Side-chain replacements in a minibinder against a Rufibacter protein

The target was a carboxypeptidase regulatory-like domain-containing protein from Rufibacter, or possibly one domain of it.

Target sequence: MKPRYQFIFITSLLFLTSCDCYQRVQGKVVDLKSGLPLENVSVSNPVKENSKTETDSLGQFELAGISGGFSCPPMSVVVEKAGFKRLETSIPAGGFQVIKLEKSE

Starting binder sequence: ESMLIRFLKNYFKKYPEYKDEFLRRYRMMIRMKRRIYREIRRGPKTETARKDAAEMMRRIRRAERMYRRMKRAFA

Structure prediction before any mutation:
């Protein structure tokens, strides 16, 4: 194999393990049946210590954090509110997602 | 001491034409980290943002130290 291709291959592997990215995700939490926004819903990233927020009066939230890799992976989020079923999902970095919570019984 | 620096030193002795390209790519990585730092600073000034900015600055300084070590080693 030509040395140029060896160089490109080696440096690409080193690069992939050294990249940082800034995951920023946004969303809105609504009641599944009524469609109304839900305030004070806990939204957290389970793989990051102290990565947590609550929805505002319009049901909106934003989470951000530093992640590794050459491509910013989707952020895992856990969405919780008393009286509602717990939901875990993924939001693409830079993405916006409407999350629908279902009431417990 | 670093096995990675020793490997690269020997590789660039054998193929000196790739040294500058490697260092340019490494500087680009540092530049990308600085873009992330600036993005954090442009956003809301929350406690989380402060901690994230501090962490990015630590990563930038670590990468800059490694860059200087490599430049000395490959000279």
């Amino acid at each position: 194999m030509k040395p140029r291709y060896q160089f490109i291959f080696i440096t690409s592997l080193l690069f992939l393990t050294s990249c940082d990215c800034y995951q920023r995700v946004q969303g809105k939490v609504v009641d599944l049946k009524s469609g109304l926004p839900l305030e004070n819903v806990s939204v957290s990233n389970p793989v990051k210590e102290n990565s947590k927020t609550e929805t505002d009066s319009l049901g909106q939230f934003e989470l951000a954090g530093i992640s590794g890799g050459f491509s910013c992976p989707p952020m895992s989020v856990v969405v919780e509110k008393a009286g509602f079923k717990r939901l875990e999902t993924s939001i693409p970095a830079g993405g916006f997602q409407v999350i629908k919570l279902e009431k417990s019984e | 001491e670093s096995m990675l620096i020793r490997f690269l030193k020997n590789y660039f002795k054998k193929y000196p034409e790739y040294k500058d390209e490697f260092l340019r790519r490494y500087r680009m990585m540092i530049r990308m980290k600085r873009r992330i730092y600036r993005e954090i600073r442009r956003g809301p000034k929350t406690e989380t943002a402060r901690k994230d900015a501090a962490e990015m600055m630590r990563r930038i300084r670590r990468a800059e130290r490694m860059y200087r070590r490599m430049k000395r080693a490959f000279a």

All structures and binding outcomes described here were predicted by a model, and none was measured experimentally.

The first mutant carried Ile40→Val in the binder's second helix, where isoleucine lay against target Tyr22. The replacement was computed to be neutral and was not kept. Valine still reached Tyr22, suggesting that the extra carbon of isoleucine added little.

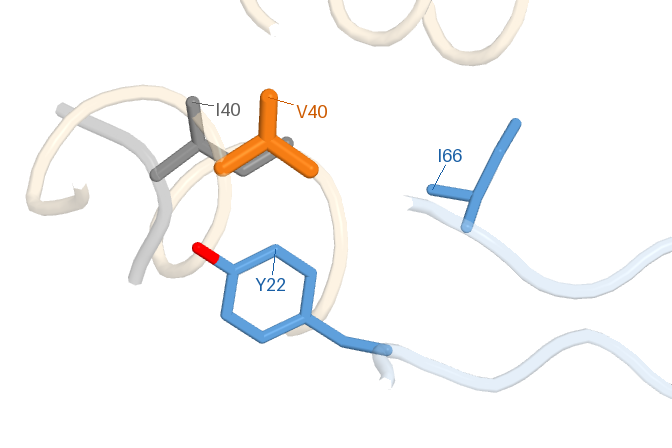
Ile40→Val beside target Tyr22 and Ile66, with the old side chain in gray, the new one in orange and target residues in blue. The close-ups each come from a single predicted structure, whose polar contacts are dashed; the discussion ignores those that don't recur across predictions.

Glu47→His altered a residue in the third helix that had no steady contact with the target. The predicted effect was negligible, and the parent sequence was retained. Histidine also stayed clear of the target, which probably explained the indifference.

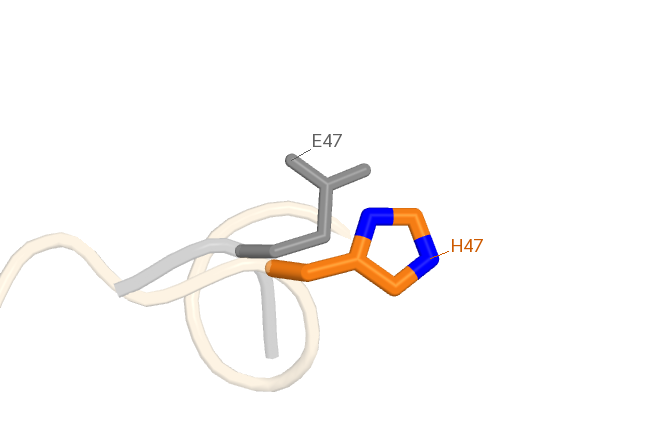
Glu47→His, with no target residue near enough to be drawn.

Phe22→Tyr/Lys33→Tyr/Ile40→Leu spanned the second helix. Binder Phe22 had touched target Phe7, Thr11 and Leu14, Lys33 had bonded to the Ser18 backbone and paired with Asp20, and Ile40 had met Tyr22. The calculation neither favored nor disfavored this mutant, so it was set aside. The tyrosine at 22 exchanged target Leu14 for Ile10, Tyr33 rested on Ser18 without the salt bridge, and Leu40 extended to Gly65 and Ile66. Added packing may have offset the lost polar bonds.

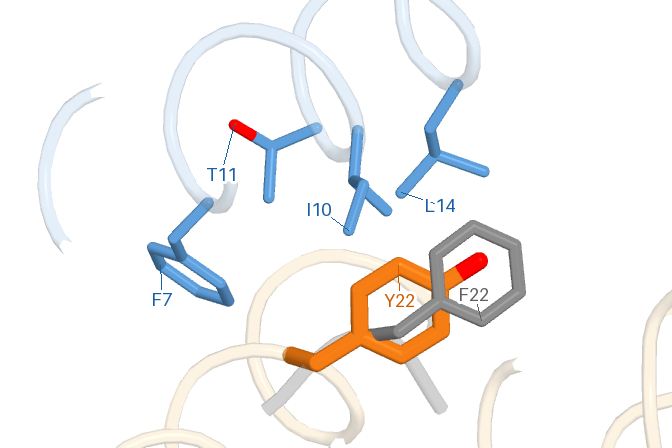
Phe22→Tyr with target Phe7, Ile10, Thr11 and Leu14.

Glu21→Asp shortened a second-helix side chain that bordered target Phe7. It was expected neither to help nor to hurt and was not adopted. Aspartate kept both the charge and the contact, so side-chain length appeared to matter little here.

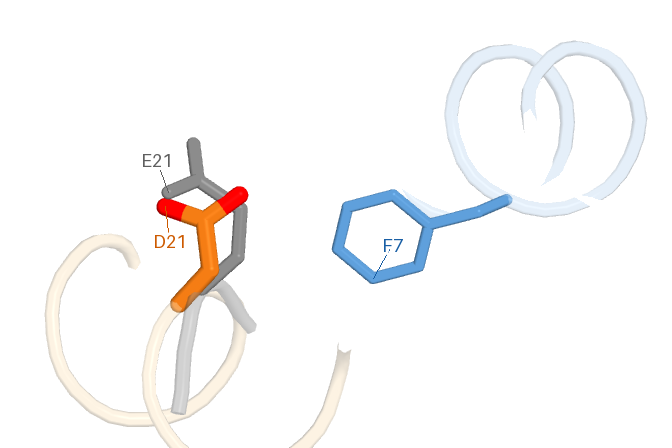
Glu21→Asp next to target Phe7.

In Tyr11→Ser/Tyr18→Glu/Ile40→Trp, both original tyrosines had leaned on target Phe7 and formed hydrogen bonds to the backbone, Tyr11 at Pro3 and Tyr18 at Arg4. Ile40 had adjoined target Tyr22. The mutant was computed to be unfavorable and was discarded. The model could not place it reliably on the target. Removing two rings from around target Phe7 was a plausible cause, although the bulk of Trp40 could also have contributed.

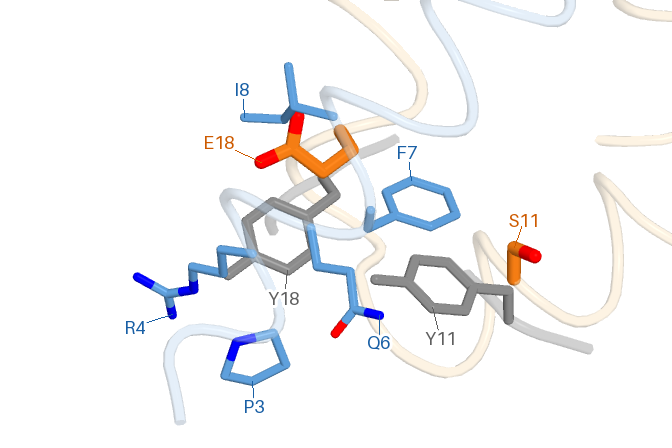
Tyr18→Glu and Tyr11→Ser near target Pro3, Arg4, Gln6, Phe7 and Ile8.

Asp52→Ala was made in the third helix, where aspartate sat against target Ile66. The predicted effect was positive, and this mutant became the parent sequence. Alanine contacted target Tyr22, Gly65 and Ile66, while binder Thr46 and Thr48 gained hydrogen bonds to target Glu62. Burying a carboxylate against nonpolar groups is costly, and a methyl group probably relieved that cost and let the helix settle against the target's strands.

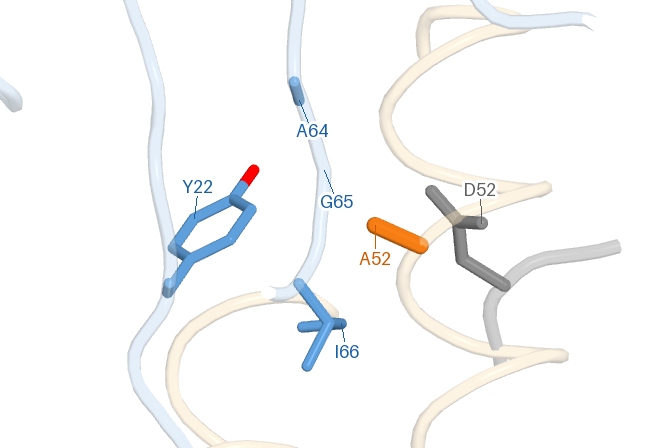
Asp52→Ala with target Tyr22, Ala64, Gly65 and Ile66.

Leu4→Phe/Arg25→Leu/Met29→Gln involved residues facing the target's helix. Leu4 had touched target Leu14, Arg25 had touched Phe15, and Met29 had only grazed Phe15 and Ser18. No appreciable change was predicted, and the parent sequence stood. Phe4 made no steady contact, whereas Leu25 met target Thr11 and Phe15, and Gln29 lay against Leu14 and Phe15 with a hydrogen bond to the Leu14 backbone. These gains and losses may have canceled.

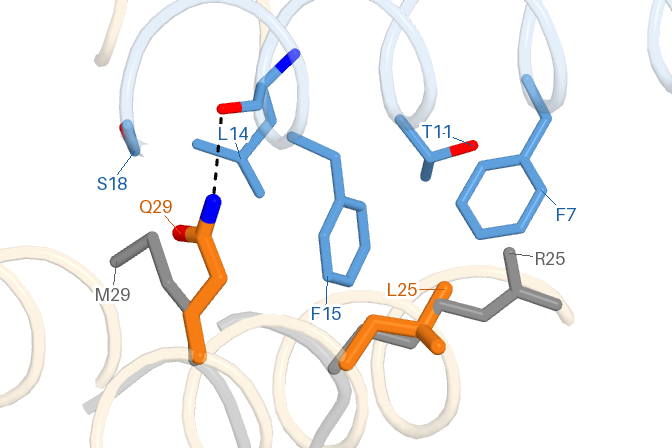
Arg25→Leu and Met29→Gln with target Phe7, Thr11, Leu14, Phe15 and Ser18.

The next mutant was Arg25→Leu/Pro44→Asn/Met56→Ile. Arg25 had rested on target Phe15, the loop residue Pro44 on Arg24, and Met56 in the third helix on Asp20 and Ile66. The calculation favored the combination, and all three replacements were carried forward. Leu25 and Ile56 kept their predecessors' partners, while Asn44 only brushed target Arg24 and Glu62. The contacts therefore offered little explanation. Leucine may have suited the Phe15 ring better than a charged residue, and isoleucine may have fitted more snugly than flexible methionine, but neither was tested alone.

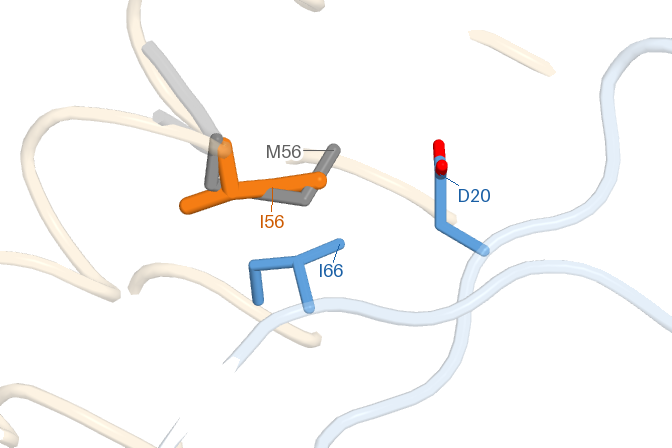
Met56→Ile beside target Asp20 and Ile66.

Met29→Phe/Glu55→Thr/Arg59→Tyr followed. Met29 had contacted target Phe15 and Ser18, and Glu55 had contacted Ile66. Arg59 had also touched Ile66 and formed a salt bridge with Asp20, despite lying near the like-charged target Lys48. These replacements were expected to hurt and were dropped. Phe29 retained only Phe15, Thr55 stayed on Ile66, and Tyr59 lay against Asp20 and Ile66 with no charge to offer. The missing salt bridge was one possible cause, and the loss of the binder Thr46 hydrogen bond to target Glu62 was another.

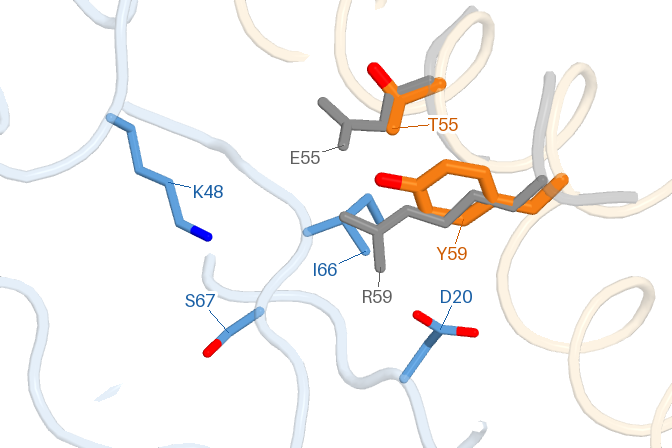
Arg59→Tyr and Glu55→Thr with target Asp20, Lys48, Ile66 and Ser67.

Arg58→Met changed a third-helix residue with no stable partner on the target. Its computed effect was essentially nil, leaving the parent sequence in place. Methionine found no partner either, consistent with a position outside the interface.

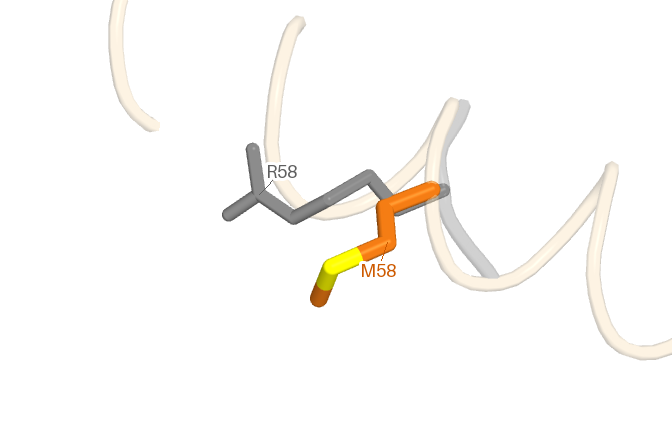
Arg58→Met, with no target residue within drawing range.

Leu8→Phe/Ala52→Tyr/Ile56→Leu combined changes in the first and third helices. Leu8 had made marginal contact with target Ile10, Ala52 had nestled against Tyr22, Ala64, Gly65 and Ile66, and Ile56 had touched Asp20 and Ile66. The predicted effect was strongly negative, and the mutant was rejected. No dependable binding arrangement emerged. Tyrosine was probably too large for the space alanine had occupied, though the other replacements could not be excluded.

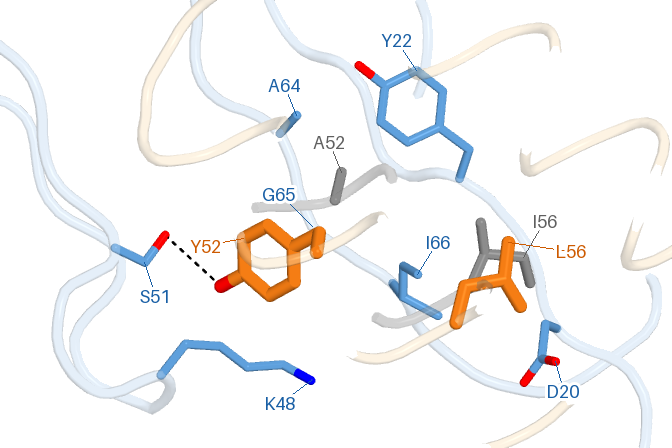
Ala52→Tyr and Ile56→Leu near target Asp20, Tyr22, Lys48, Ser51 and Ala64 to Ile66.

Glu47→His/Arg50→Asn/Lys51→Leu clustered at the start of the third helix. Glu47 and Arg50 had lacked steady target contacts, and Lys51 had skimmed target Asn50. This set was computed to be favorable and entered the parent sequence. His47 formed a hydrogen bond to the backbone of target Asn50, and Leu51 packed against the same loop residue, while the binder's own Asn50 remained free. Binder Thr48 shifted from target Glu62 to Ser51 and Lys52. Closer engagement of this loop likely helped. Because His47 alone had been neutral in the starting design, any benefit from it apparently depended on the other changes.

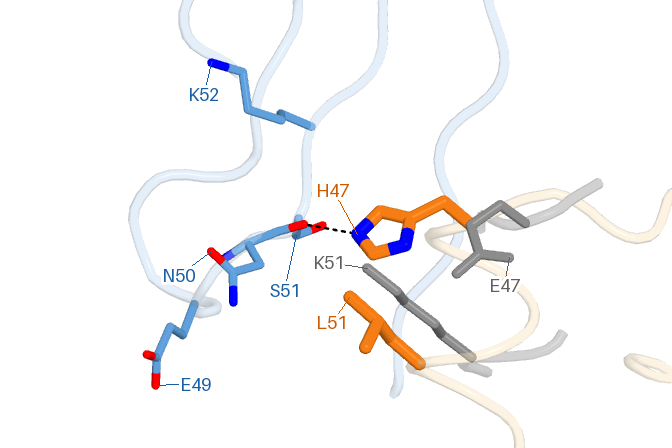
Lys51→Leu and Glu47→His with target Glu49, Asn50, Ser51 and Lys52.

In Leu8→Trp/Ile40→Val, the original leucine had scarcely reached target Ile10, and the isoleucine had lain on target Tyr22. The pair was expected to help, and it was incorporated into the parent sequence. Trp8 spread across target Phe7, Ile10 and Thr11, Val40 kept Tyr22, and binder Tyr18 regained its hydrogen bond to the target Arg4 backbone. Since Val40 alone had been neutral earlier, the likelier source of the gain was the broad indole ring, which covered nonpolar surface beyond the reach of leucine.

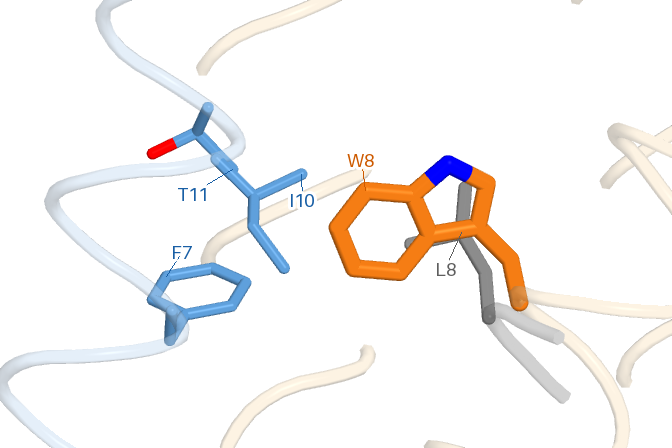
Leu8→Trp with target Phe7, Ile10 and Thr11.

Phe22→Glu/Ile36→Arg/Ala52→Leu replaced three nonpolar interface residues. Binder Phe22 had contacted target Phe7 and Thr11, Ile36 had contacted Asp20, and Ala52 had contacted Ala64, Gly65 and Ile66. The calculation strongly disfavored this mutant, and it was not pursued. Its position on the target was too uncertain for contacts to be assigned. A charge beside target Phe7 and crowding at position 52 were both plausible liabilities, and the role of Arg36 could not be separated from them.

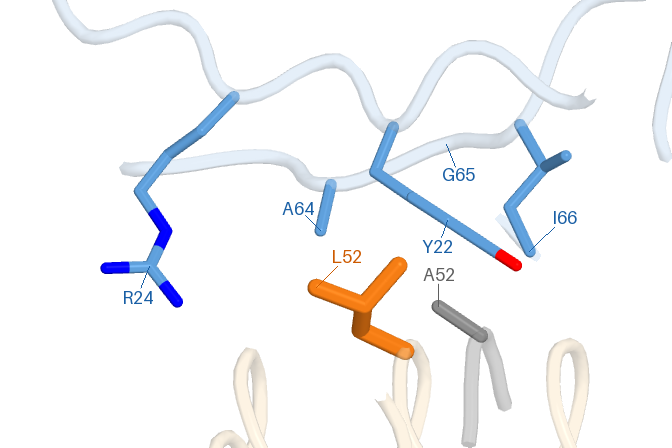
Ala52→Leu near target Tyr22, Arg24, Ala64, Gly65 and Ile66.

Another mutant carried Tyr26→Ile/Leu51→Phe/Arg59→Lys. Tyr26 had touched target Phe15, Leu51 had touched Asn50, and Arg59 had paired with Asp20 while resting on Ile66. The predicted effect was negative, so the parent sequence was unchanged. Lys59 preserved the salt bridge but lost Ile66, and Ile26 left Phe15 for a faint contact with Leu14. Phe51 stayed on target Asn50, but the hydrogen bond from binder His47 disappeared. Several small losses may have accumulated, and keeping the charge at 59 did not suffice to protect this mutant.

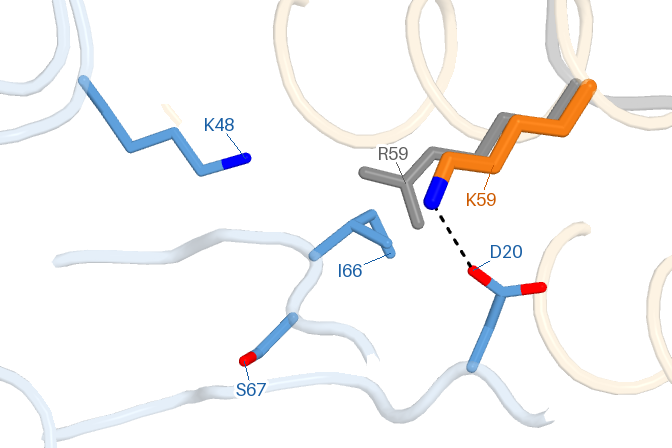
Arg59→Lys with target Asp20, Lys48, Ile66 and Ser67.

Asn44→Lys altered the loop between the second and third helices, where asparagine by then formed a hydrogen bond to target Glu62. The calculation showed no clear preference, and asparagine was retained. Lysine only glanced off Glu62 despite its opposite charge, suggesting that the original bond was dispensable.

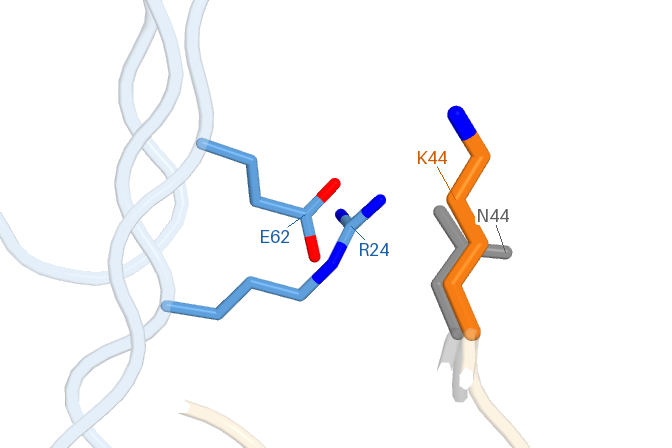
Asn44→Lys near target Arg24 and Glu62.

Ala49→Ser added a hydroxyl to a third-helix residue in light contact with target Ala64. It was computed to be neutral and was left out. Serine made the same slight contact, and its hydroxyl found no bonding partner on the target.

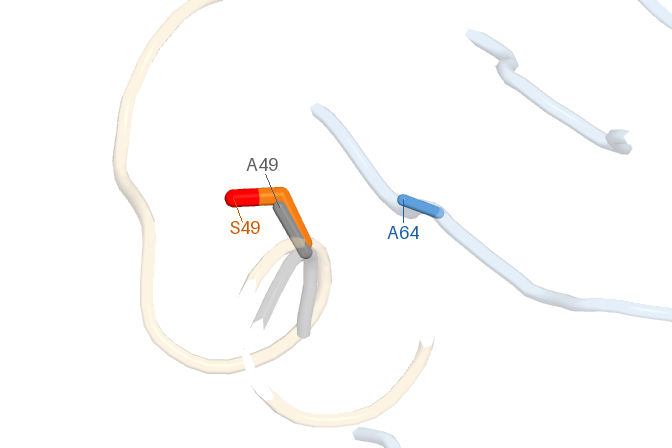
Ala49→Ser beside target Ala64.

Phe12→Met changed a first-helix residue on the fringe of target Phe7. The predicted effect was negligible, and the replacement was not kept. Methionine remained equally peripheral, so a ring seemed unnecessary at this position.

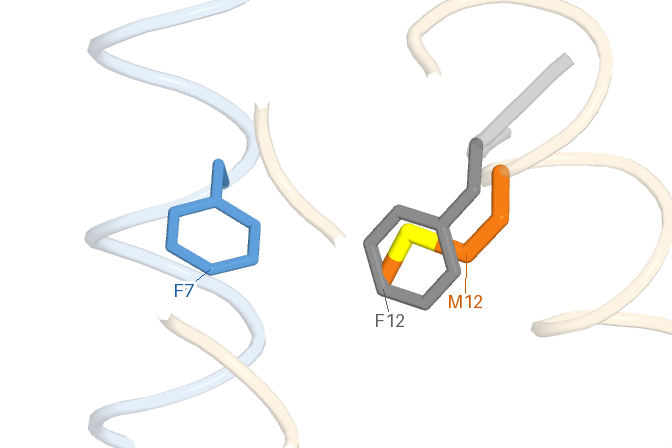
Phe12→Met near target Phe7.

The best design was Leu8→Trp/Arg25→Leu/Ile40→Val/Pro44→Asn/Glu47→His/Arg50→Asn/Lys51→Leu/Asp52→Ala/Met56→Ile. It was computed to be far more favorable than the starting binder, and its interface was modeled with confidence.

Final binder sequence: ESMLIRFWKNYFKKYPEYKDEFLRLYRMMIRMKRRIYREVRRGNKTHTANLAAAEIMRRIRRAERMYRRMKRAFA

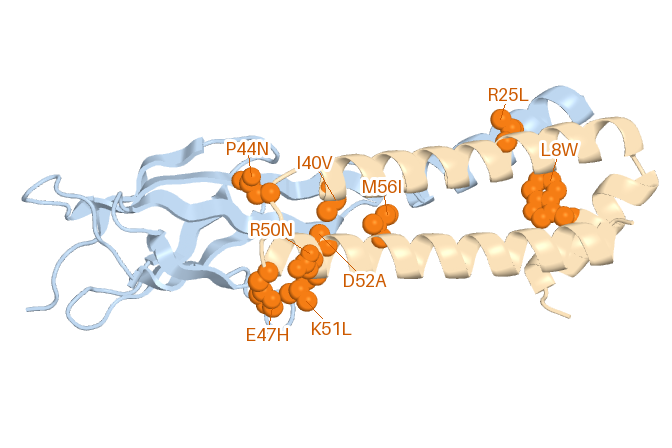
The final complex, with the target in pale blue, the binder in pale orange and side chains that differ from the start as orange spheres.

Overall, the predictions favored a binder that covered both the target's helix and its strands. On the helix, they favored large aromatic side chains at binder positions 8, 11, 18 and 22 around target Phe7, with the tyrosines at 11 and 18 also bonding to the backbone. Leu25, Tyr26 and Met29 supplied nonpolar cover for target Phe15. On the strands, the best-supported preference was for a small, uncharged residue at binder position 52, facing target Ala64 to Ile66. The favored design also placed aliphatic residues at 40 and 56 against target Tyr22 and Ile66, Lys33 and Arg59 against target Asp20, and His47 and Leu51 against the target's Asn50 loop.

The calculations argued against aspartate at binder position 52. They also disfavored mutants with a bulky residue there, with small or charged residues in place of the rings at 11, 18 and 22, or without arginine at 59, although each of these warnings came from combined replacements. The single replacements tried at binder positions 12, 21, 44, 49 and 58 made little predicted difference.